Designing an antibody against an SMI1/KNR4 family protein

How does an antibody cover oily side chains without stranding the charges beside them? This site, on an SMI1/KNR4 family protein from Streptomycetaceae, mixes hydrophobic residues with acidic loops. Burying the former is generally favorable, while the latter give up water at a cost unless they find polar partners.

The target sequence is: MSMGLPGWIGDVLDARRREFVESPDDEGIFGPPILRAGATEEDITRLRARFSQPLKEHYVEFLRHSDGMENFALGRPVYGSRDWLSGRAEEESEEFLQVLKNILRLDVGIPDGAEIIPISMEEDRTSGVFMIPPGDRRGRIFWLSHGDLCFYSDLRQLFRWAVSYDPSEINWTP

The starting antibody Fv is: VH: QVQLQQSGAELMKPGASVKISCKATGYNFNRRIFAWVKQRPGHGLEWIGEIFIRFGYANYNEKFKGKATFTADTSSNTAYMQLSSLTSEDSAVYYCARKSDDSASFAYWGQGTTLTVSS VL: DIQMTQTTSSLSASLGDRVTISCRASQDVIYNLNWYQQKPDGTVKLLIYYAIRLASGVPSRFSGSGSGTDYSLTISNLEQEDIATYFCQQYRSFKSTFGGGTKLEIK

Folding the sequences together gives this model.
């Protein structure tokens, strides 16, 4: 068992649990905000081998505490190794990735064929969080939301936003 | 508050082209998605396509590729749709719409522009 | 393409009634469904998004329900201003489609 949860993870869980109690999901659409068992080192090794780019350090840290999470923010999951190994993450993101690749060439200059790893996909499919290869000084984590972009150098900043949806935690591109 | 004001009604001859405008007030024009919708009399609404204003990227319904072209002018907060090679089948009311700030819904609609194509 | 069917094209009801308008998708849309109201003058307004969520400023007598391929819009305590045509829209696919509409009239 790992040591206690890092605050940046535990704070999100606490916030989602309060929301779930105060605004029950009567239709069962999003599910309860529950952490999963952490990914094993074998799972992490298999996940790394699936991608050509190195995984972001704080993403791996999260996976060791929870191998993905349902209802992370606004009903969106964060994908874990099980979601990639089952094909869920690929299936849920495939159509949006085609559009995204065209957008990214026009705006951020990411080369054709660059590997883009979905971390989270909004249920309405107009928003998602993605990891890109090293080299972009704006950061390797980006959020495309409803026609706009922001970047994070550190996954923990995205998680801090998720606690209270604080707009000051959003680094919108100029 | 976001409001969408469309250009006025058009009477056109077959074979012509027309450009319909959609001027937006409010914030964040250049960071949003605008769509165009067709409604013929006695028919439902038909999605023509949408444009990601910031990126200049348009995604068209296959039925309207070659018929409709989307552009925008961020200095005037105006989205445009051009319809080419007009036929009587293009006679309809055309709406512009803007997606919500926080969902994949069209929260804002223009008043509609009536296009009549007759010989 | 995902096709949306509203089999009832016209519906009559009395003031105060509870009315349900149905919408069926050709495949599972996983709650990626909106409802719109088009008034007789052509004005279009978002009522419900994500199948069940009430849009800002919409009276609570409107509600959405359903799952999979079958969705419904319910209007409780029908009022005169609810005379309109109601459309569903799927956005599960990037190429969005609308239902044919259901015209609601007051007796």
């Amino acid at each position: 068992m790992s040591m206690g949860l890092p605050g940046w993870i535990g704070d999100v869980l606490d916030a989602r649990r309060r929301e779930f109690v105060e605004s029950p999901d009567d239709e069962g659409i999003f599910g309860p905000p529950i952490l999963r068992a952490g990914a094993t080192e074998e799972d992490i090794t298999r996940l790394r081998a699936r991608f050509s780019q190195p995984l972001k350090e704080h993403y791996v840290e999260f996976l060791r505490h929870s191998d993905g999470m349902e209802n992370f923010a606004l009903g969106r999951p964060v994908y874990g190794s099980r979601d990639w190994l089952s094909g869920r993450a690929e299936e849920e993101s495939e159509e949006f990735l085609q559009v995204l690749k065209n957008i990214l060439r026009l705006d951020v200059g990411i080369p054709d064929g660059a590997e883009i790893i979905p971390i989270s996909m909004e249920e309405d499919r107009t928003s998602g969080v993605f990891m890109i290869p090293p080299g972009d000084r704006r950061g390797r984590i980006f959020w495309l939301s409803h026609g706009d972009l922001c970047f994070y150098s550190d996954l923990r900043q995205l998680f801090r936003w998720a606690v209270s949806y604080d707009p000051s935690e959003i680094n919108w591109t100029p | 508050q976001v409001q969408l004001q469309q250009s006025g009604a058009e009477l056109m001859k077959p074979g012509a082209s027309v450009k319909i405008s959609c001027k937006a007030t409010g914030y964040n024009f250049n960071r949003r998605i605008f769509a165009w919708v067709k409604q013929r009399p006695g028919h439902g609404l038909e999605w023509i396509g949408e444009i990601f204003i910031r990126f200049g990227y348009a995604n068209y319904n296959e039925k309207f590729k070659g018929k409709a072209t989307f552009t925008a002018d961020t200095s005037s907060n105006t989205a445009y749709m051009q319809l080419s090679s007009l036929t009587s089948e293009d006679s309809a009311v055309y709406y512009c719409a803007r997606k919500s700030d926080d969902s994949a819904s069209f929260a804002y609609w223009g008043q509609g522009t009536t296009l009549t194509v007759s010989s | 393409d995902i096709q949306m069917t509203q089999t009832t094209s016209s519906l009559s009801a009395s003031l105060g009634d509870r009315v349900t308008i149905s919408c069926r998708a050709s495949q599972d849309v996983i709650y990626n469904l909106n409802w719109y109201q088009q008034k007789p003058d052509g004005t279009v307004k978002l009522l419900i998004y994500y199948a069940i969520r009430l849009a800002s400023g919409v009276p609570s007598r409107f509600s959405g329900s359903g799952s999979g391929t079958d969705y419904s819009l319910t209007i409780s305590n029908l009022e005169q201003e609810d005379i309109a045509t109601y459309f569903c829209q799927q956005y599960r696919s990037f190429k969005s489609t609308f239902g044919g509409g259901t015209k609601l009239e007051i007796k």

Every structure and every verdict on binding here comes from computation, with nothing measured. Numbering runs sequentially along each chain. Antibody residues are marked VH or VL, and unmarked ones belong to the target. Each step is compared with the reference, the best design so far.

Step 1 swaps F to N at position 52 of VH, and the design comes out far behind in the prediction. The phenylalanine, in CDR-H2, rests against V99 and I103 on a target helix. With asparagine, the model cannot place the antibody reliably. A small polar amide is probably a poor cover for these greasy residues.

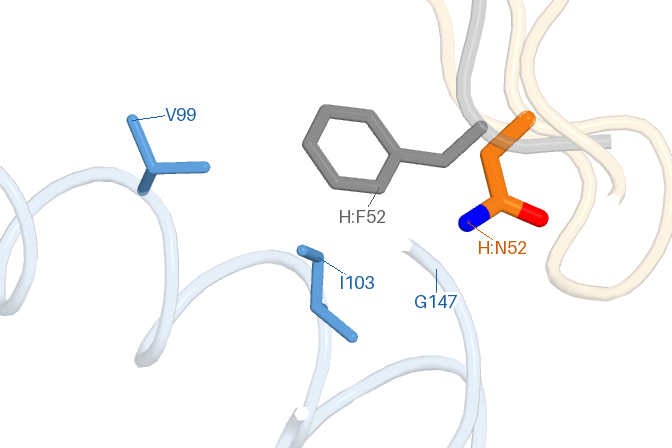
VH F to N at position 52, overlaid on the earlier pose near V99, I103 and G147, with the old side chain gray, the new one orange and the target blue. Only one of the repeated predictions is pictured each time, with dashes for its possible hydrogen bonds; the text goes by what most predictions agree on, which may be fewer bonds.

Step 2 tries F to W at position 52 of VH, which is predicted to bind more tightly. Tryptophan keeps V99 and I103 and also reaches F96 and L144, so the larger ring seems to fill the hydrophobic patch more completely. This design becomes the reference.

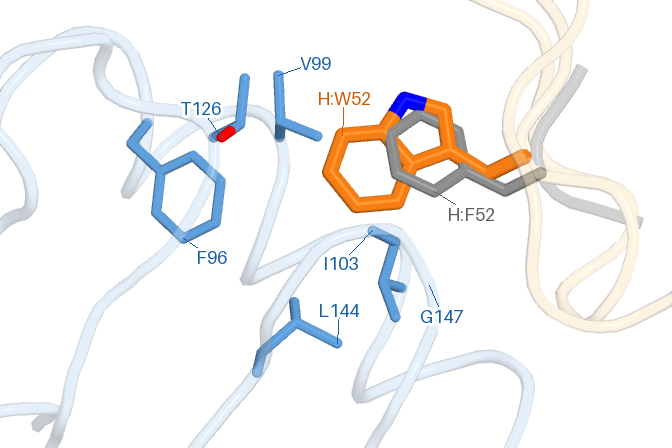
VH F to W at position 52, with F96, V99, I103, T126, L144 and G147.

In step 3, A to V at position 104 of VH makes binding less likely, by the model. This CDR-H3 alanine sits against D124 and hydrogen bonds to it through the backbone. Valine loses the bond and only grazes D124, suggesting that a branched side chain fits awkwardly here.

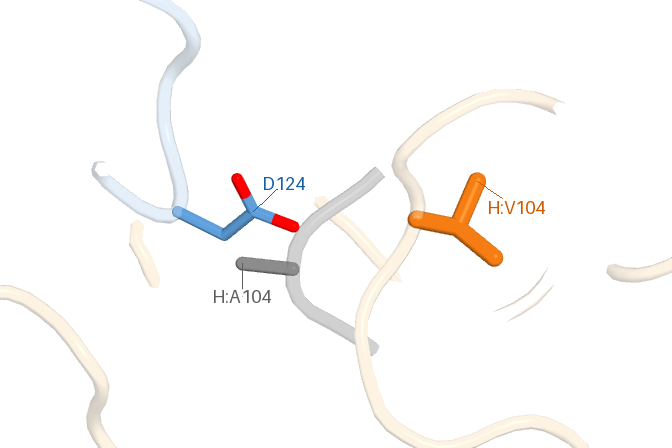
VH A to V at position 104 beside D124, with the old binder overlaid on the new pose.

Step 4 combines W to V at position 52 of VH with Y to R at position 50 of VL, and predicted binding is much weaker. Two rings disappear: the tryptophan on the hydrophobic patch and the CDR-L2 tyrosine against I29, F30 and E123. No dependable pose emerges, and either loss could be responsible.

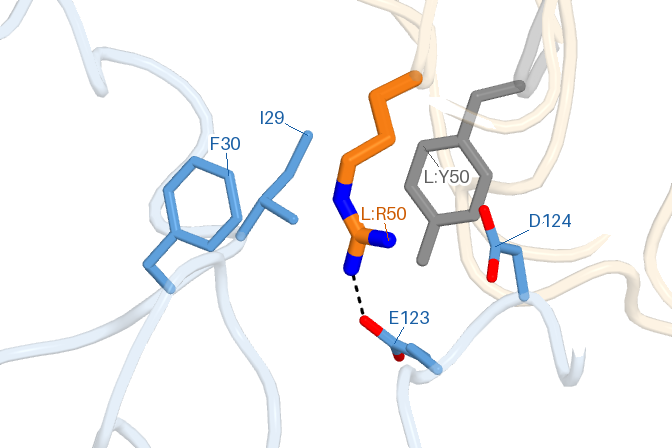
VL Y to R at position 50, with I29, F30, E123 and D124.

Step 5, R to H at position 92 of VL, leaves the prediction about level. The CDR-L3 arginine makes a backbone hydrogen bond to R125 while holding a like charge near it. Histidine keeps the bond and removes the apparent repulsion, to no clear benefit. The arginine stays.

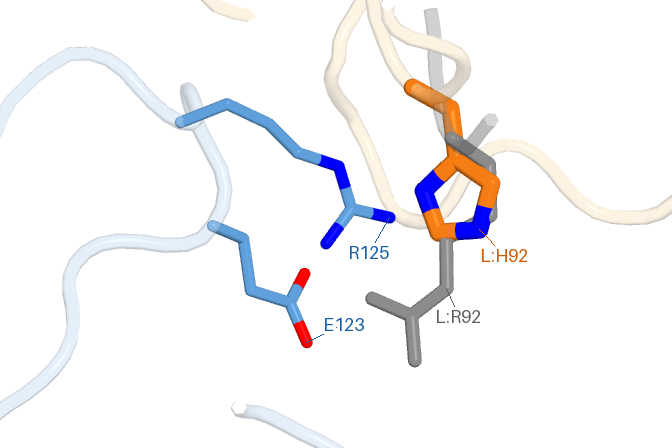
VL R to H at position 92, with E123 and R125.

Step 6 pairs Y to R at position 57 of VH with R to Y at position 53 of VL, and the model finds binding far less likely. VH Y57 lies along V99, N102 and I103, whereas VL R53 only brushes F30. The variant has no trustworthy pose. Trading a well-packed ring for a charge looks the costlier swap, though this step cannot separate them.

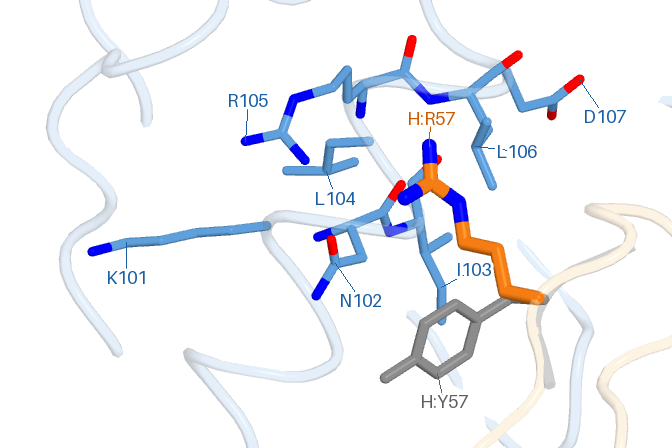
VH Y to R at position 57, overlaid on the earlier pose beside target residues K101 through D107.

With R to Y at position 32 of VH, step 7 falls behind in the prediction. The CDR-H1 arginine forms a salt bridge with D148, which neutral tyrosine cannot replace, and the ring scarcely reaches H146. VH R31 and VH R54 also lose hydrogen bonds to T173. This acidic edge appears to prefer a positive partner.

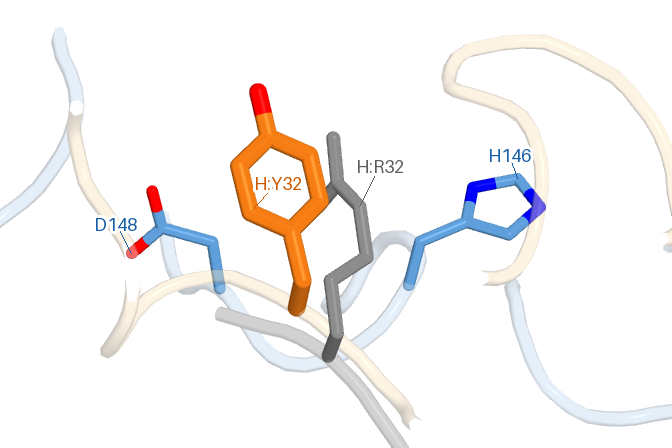
VH R to Y at position 32, with H146 and D148.

Step 8 makes S to Y at position 103 of VH and R to K at position 92 of VL, and is predicted to bind much more weakly. The serine's backbone hydrogen bond to H146 disappears, leaving a tyrosine that only skims D124 and H146. Lysine reproduces the arginine's contacts with R125. Suspicion therefore falls on the bulky ring in CDR-H3, although it is not tested alone.

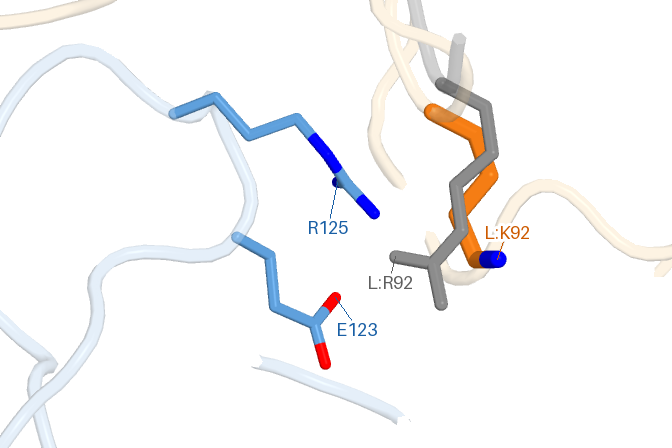
VL R to K at position 92, with E123 and R125.

Step 9 brings N to V at position 32 and Y to S at position 91, both in VL, and comes out ahead in the prediction. The CDR-L1 asparagine hardly meets E123 and D124, but valine packs against both. Serine gives up most of the tyrosine's contact with D124, while neighboring VL R92 gains a salt bridge and a hydrogen bond with E123. The pair may let the acidic loop settle more snugly. Neither swap can take sole credit, and both enter the reference.

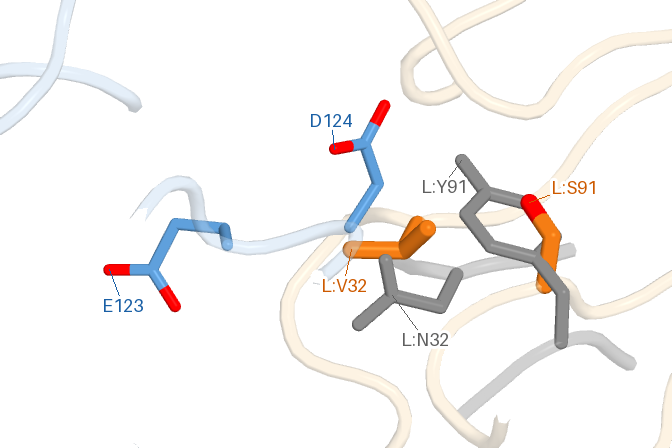
VL N to V at position 32 and Y to S at position 91, with E123 and D124.

In step 10, R to K at position 54 of VH and R to D at position 92 of VL together weaken predicted binding. Lysine trades a hydrogen bond to the G147 backbone for contacts with D148 and T173, but VH R32 loses its own bridge to D148. The aspartate forfeits the salt bridge with E123 and sits near E95, another acid. That charge reversal is a plausible cause, though the lysine may contribute.

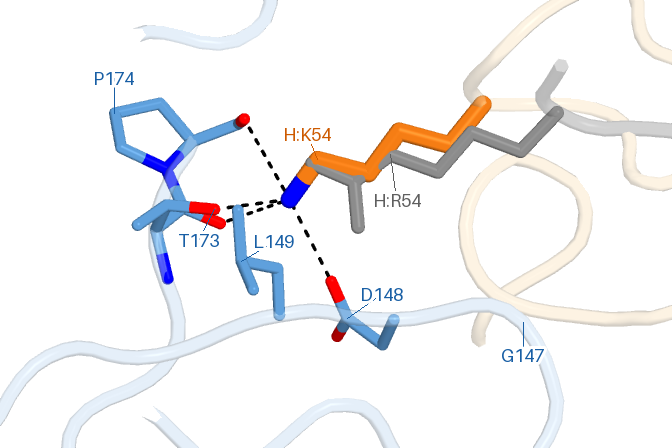
VH R to K at position 54, with G147, D148, L149, T173 and P174.

Step 11 joins A to T at position 104 of VH with V to A at position 32 of VL, and is less likely to bind, by the model. Threonine keeps the backbone bond to D124, adds another hydrogen bond and reaches T126. The shortened VL side chain loses E123 and retains little of D124. Lost packing may outweigh the new bond, or threonine, branched like the valine of step 3, may carry its own cost.

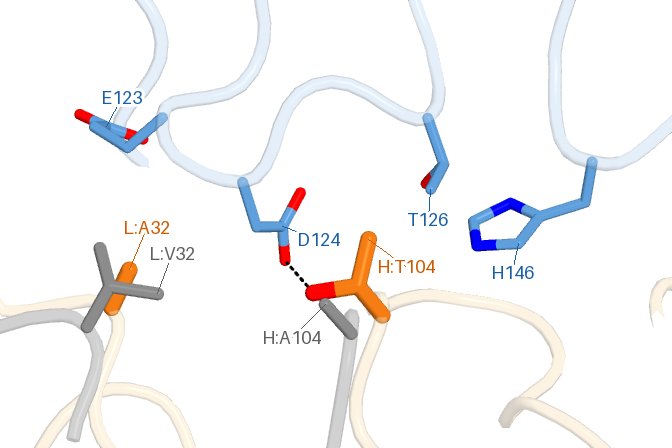
VH A to T at position 104 and VL V to A at position 32, with E123, D124, T126 and H146.

Step 12 swaps I to T at position 33 of VH and comes out behind in the prediction. Isoleucine packs against H146, whereas threonine hydrogen bonds to the backbone of H146 and G147. Meanwhile VH R31 loses its hold on G147 and VH R32 its salt bridge with D148. The new bonds apparently do not repay those losses.

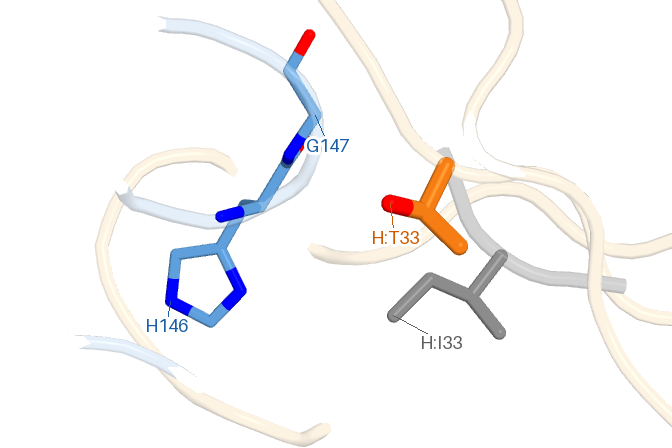
VH I to T at position 33, with H146 and G147.

For step 13, F to D at position 55 of VH plus Y to N at position 50 of VL, predicted binding drops sharply. The phenylalanine nestles among I103, L106 and L144, an unwelcoming place for a carboxylate. The tyrosine by now packs against D124 and hydrogen bonds to it and E122, a reach asparagine probably lacks. The model finds no convincing pose, so the blame cannot be divided.

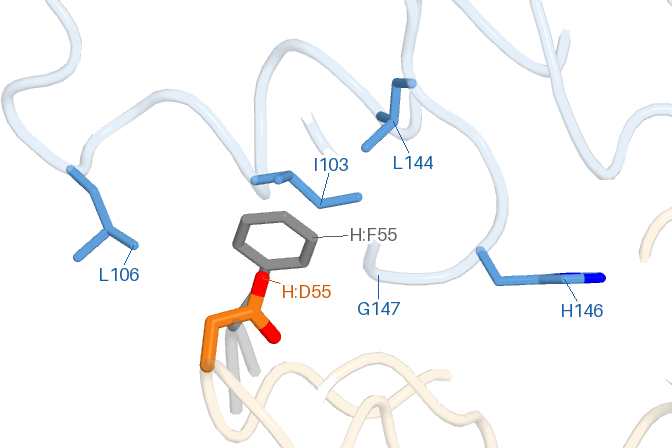
VH F to D at position 55, overlaid on the earlier pose near I103, L106, L144, H146 and G147.

Step 14, K to N at position 99 of VH, is more likely to bind, by the model. The CDR-H3 lysine simply leans on H146, while asparagine hydrogen bonds to its backbone. VH I33 gains packing against T126 and G147, and VH E50 forms a salt bridge with R125, although contacts with F96 and G147 are lost elsewhere. A short neutral amide seems to suit this spot better than a long cation. The swap joins the reference.

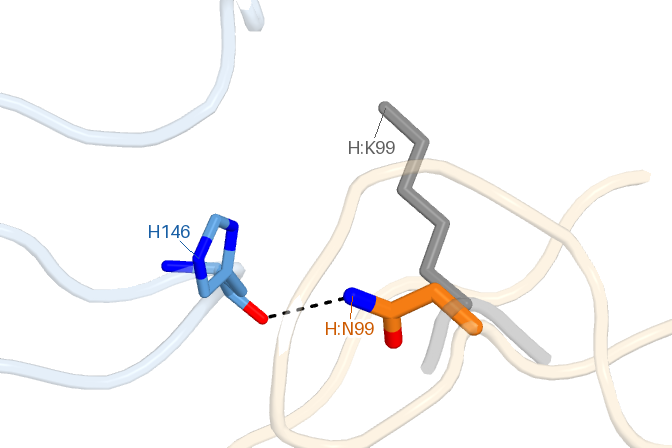
VH K to N at position 99 beside H146, with the old binder overlaid on the new pose.

Step 15 changes E to R at position 50 of VH, and the model predicts weaker binding. The CDR-H2 glutamate's salt bridge with R125 is gone, and arginine makes only glancing contact with T126. VL S91 and VL S93 also lose their backbone hydrogen bonds to R125. Even on this acidic target, a positive charge seems unwelcome near that arginine.

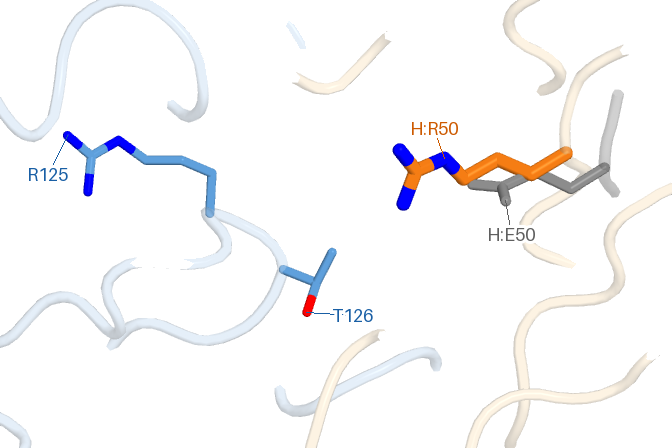
VH E to R at position 50, with R125 and T126.

In step 16, R to Y at position 53 of VL makes little difference to the prediction. Both side chains rest against F30, and the arginine is kept. This tolerance points to the loss of VH Y57 as the trouble in step 6, though the reference has since changed.

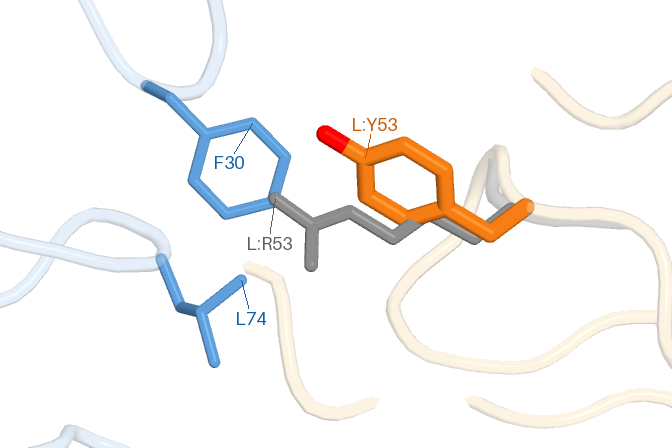
VL R to Y at position 53, with F30 and L74.

The best design overall is the one from step 14, carrying VH W52, VH N99, VL V32 and VL S91. It comes out far ahead of the start in the prediction, with a confidently modelled interface.

Its sequence is: VH: QVQLQQSGAELMKPGASVKISCKATGYNFNRRIFAWVKQRPGHGLEWIGEIWIRFGYANYNEKFKGKATFTADTSSNTAYMQLSSLTSEDSAVYYCARNSDDSASFAYWGQGTTLTVSS VL: DIQMTQTTSSLSASLGDRVTISCRASQDVIYVLNWYQQKPDGTVKLLIYYAIRLASGVPSRFSGSGSGTDYSLTISNLEQEDIATYFCQQSRSFKSTFGGGTKLEIK

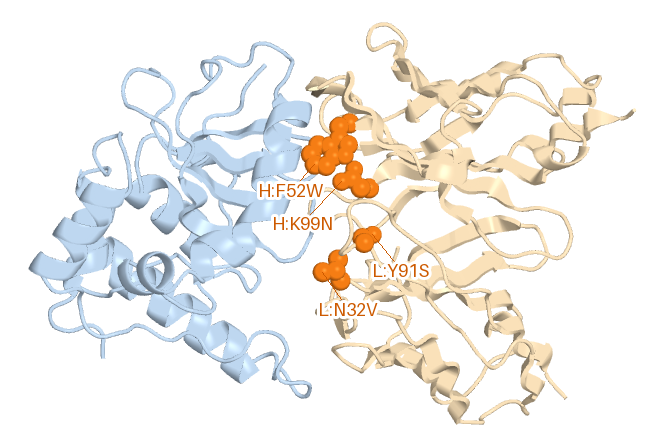
The whole final complex, with the target pale blue, the binder pale orange and side chains that differ from the start as orange spheres.

For this target, the predictions favor aromatic cover over the hydrophobic patch around V99, I103 and L144. The clearest case is tryptophan at VH 52, supported by VH F55 and VH Y57. Across the site, VL Y50 spans F30 and the acids E122 and D124. Every variant that replaces one of these rings with a non-aromatic residue falls far behind, though most carry a second swap.

Around the loops, the model prefers compact side chains: alanine at VH 104, serine at VH 103, and valine at VL 32 together with serine at VL 91. Near H146, it favors isoleucine at VH 33 for packing and asparagine at VH 99 for a bond to the target backbone. Charges do best matched locally, with VH R31 and VH R32 by the D148 region, VL R92 by E123 and VH E50 opposite R125. VL 53 accepts either arginine or tyrosine. The predictions argue against polar residues on the oily patch, extra bulk at VH 103 or VH 104, reversing a paired charge, and adding hydrogen bonds at the expense of packing.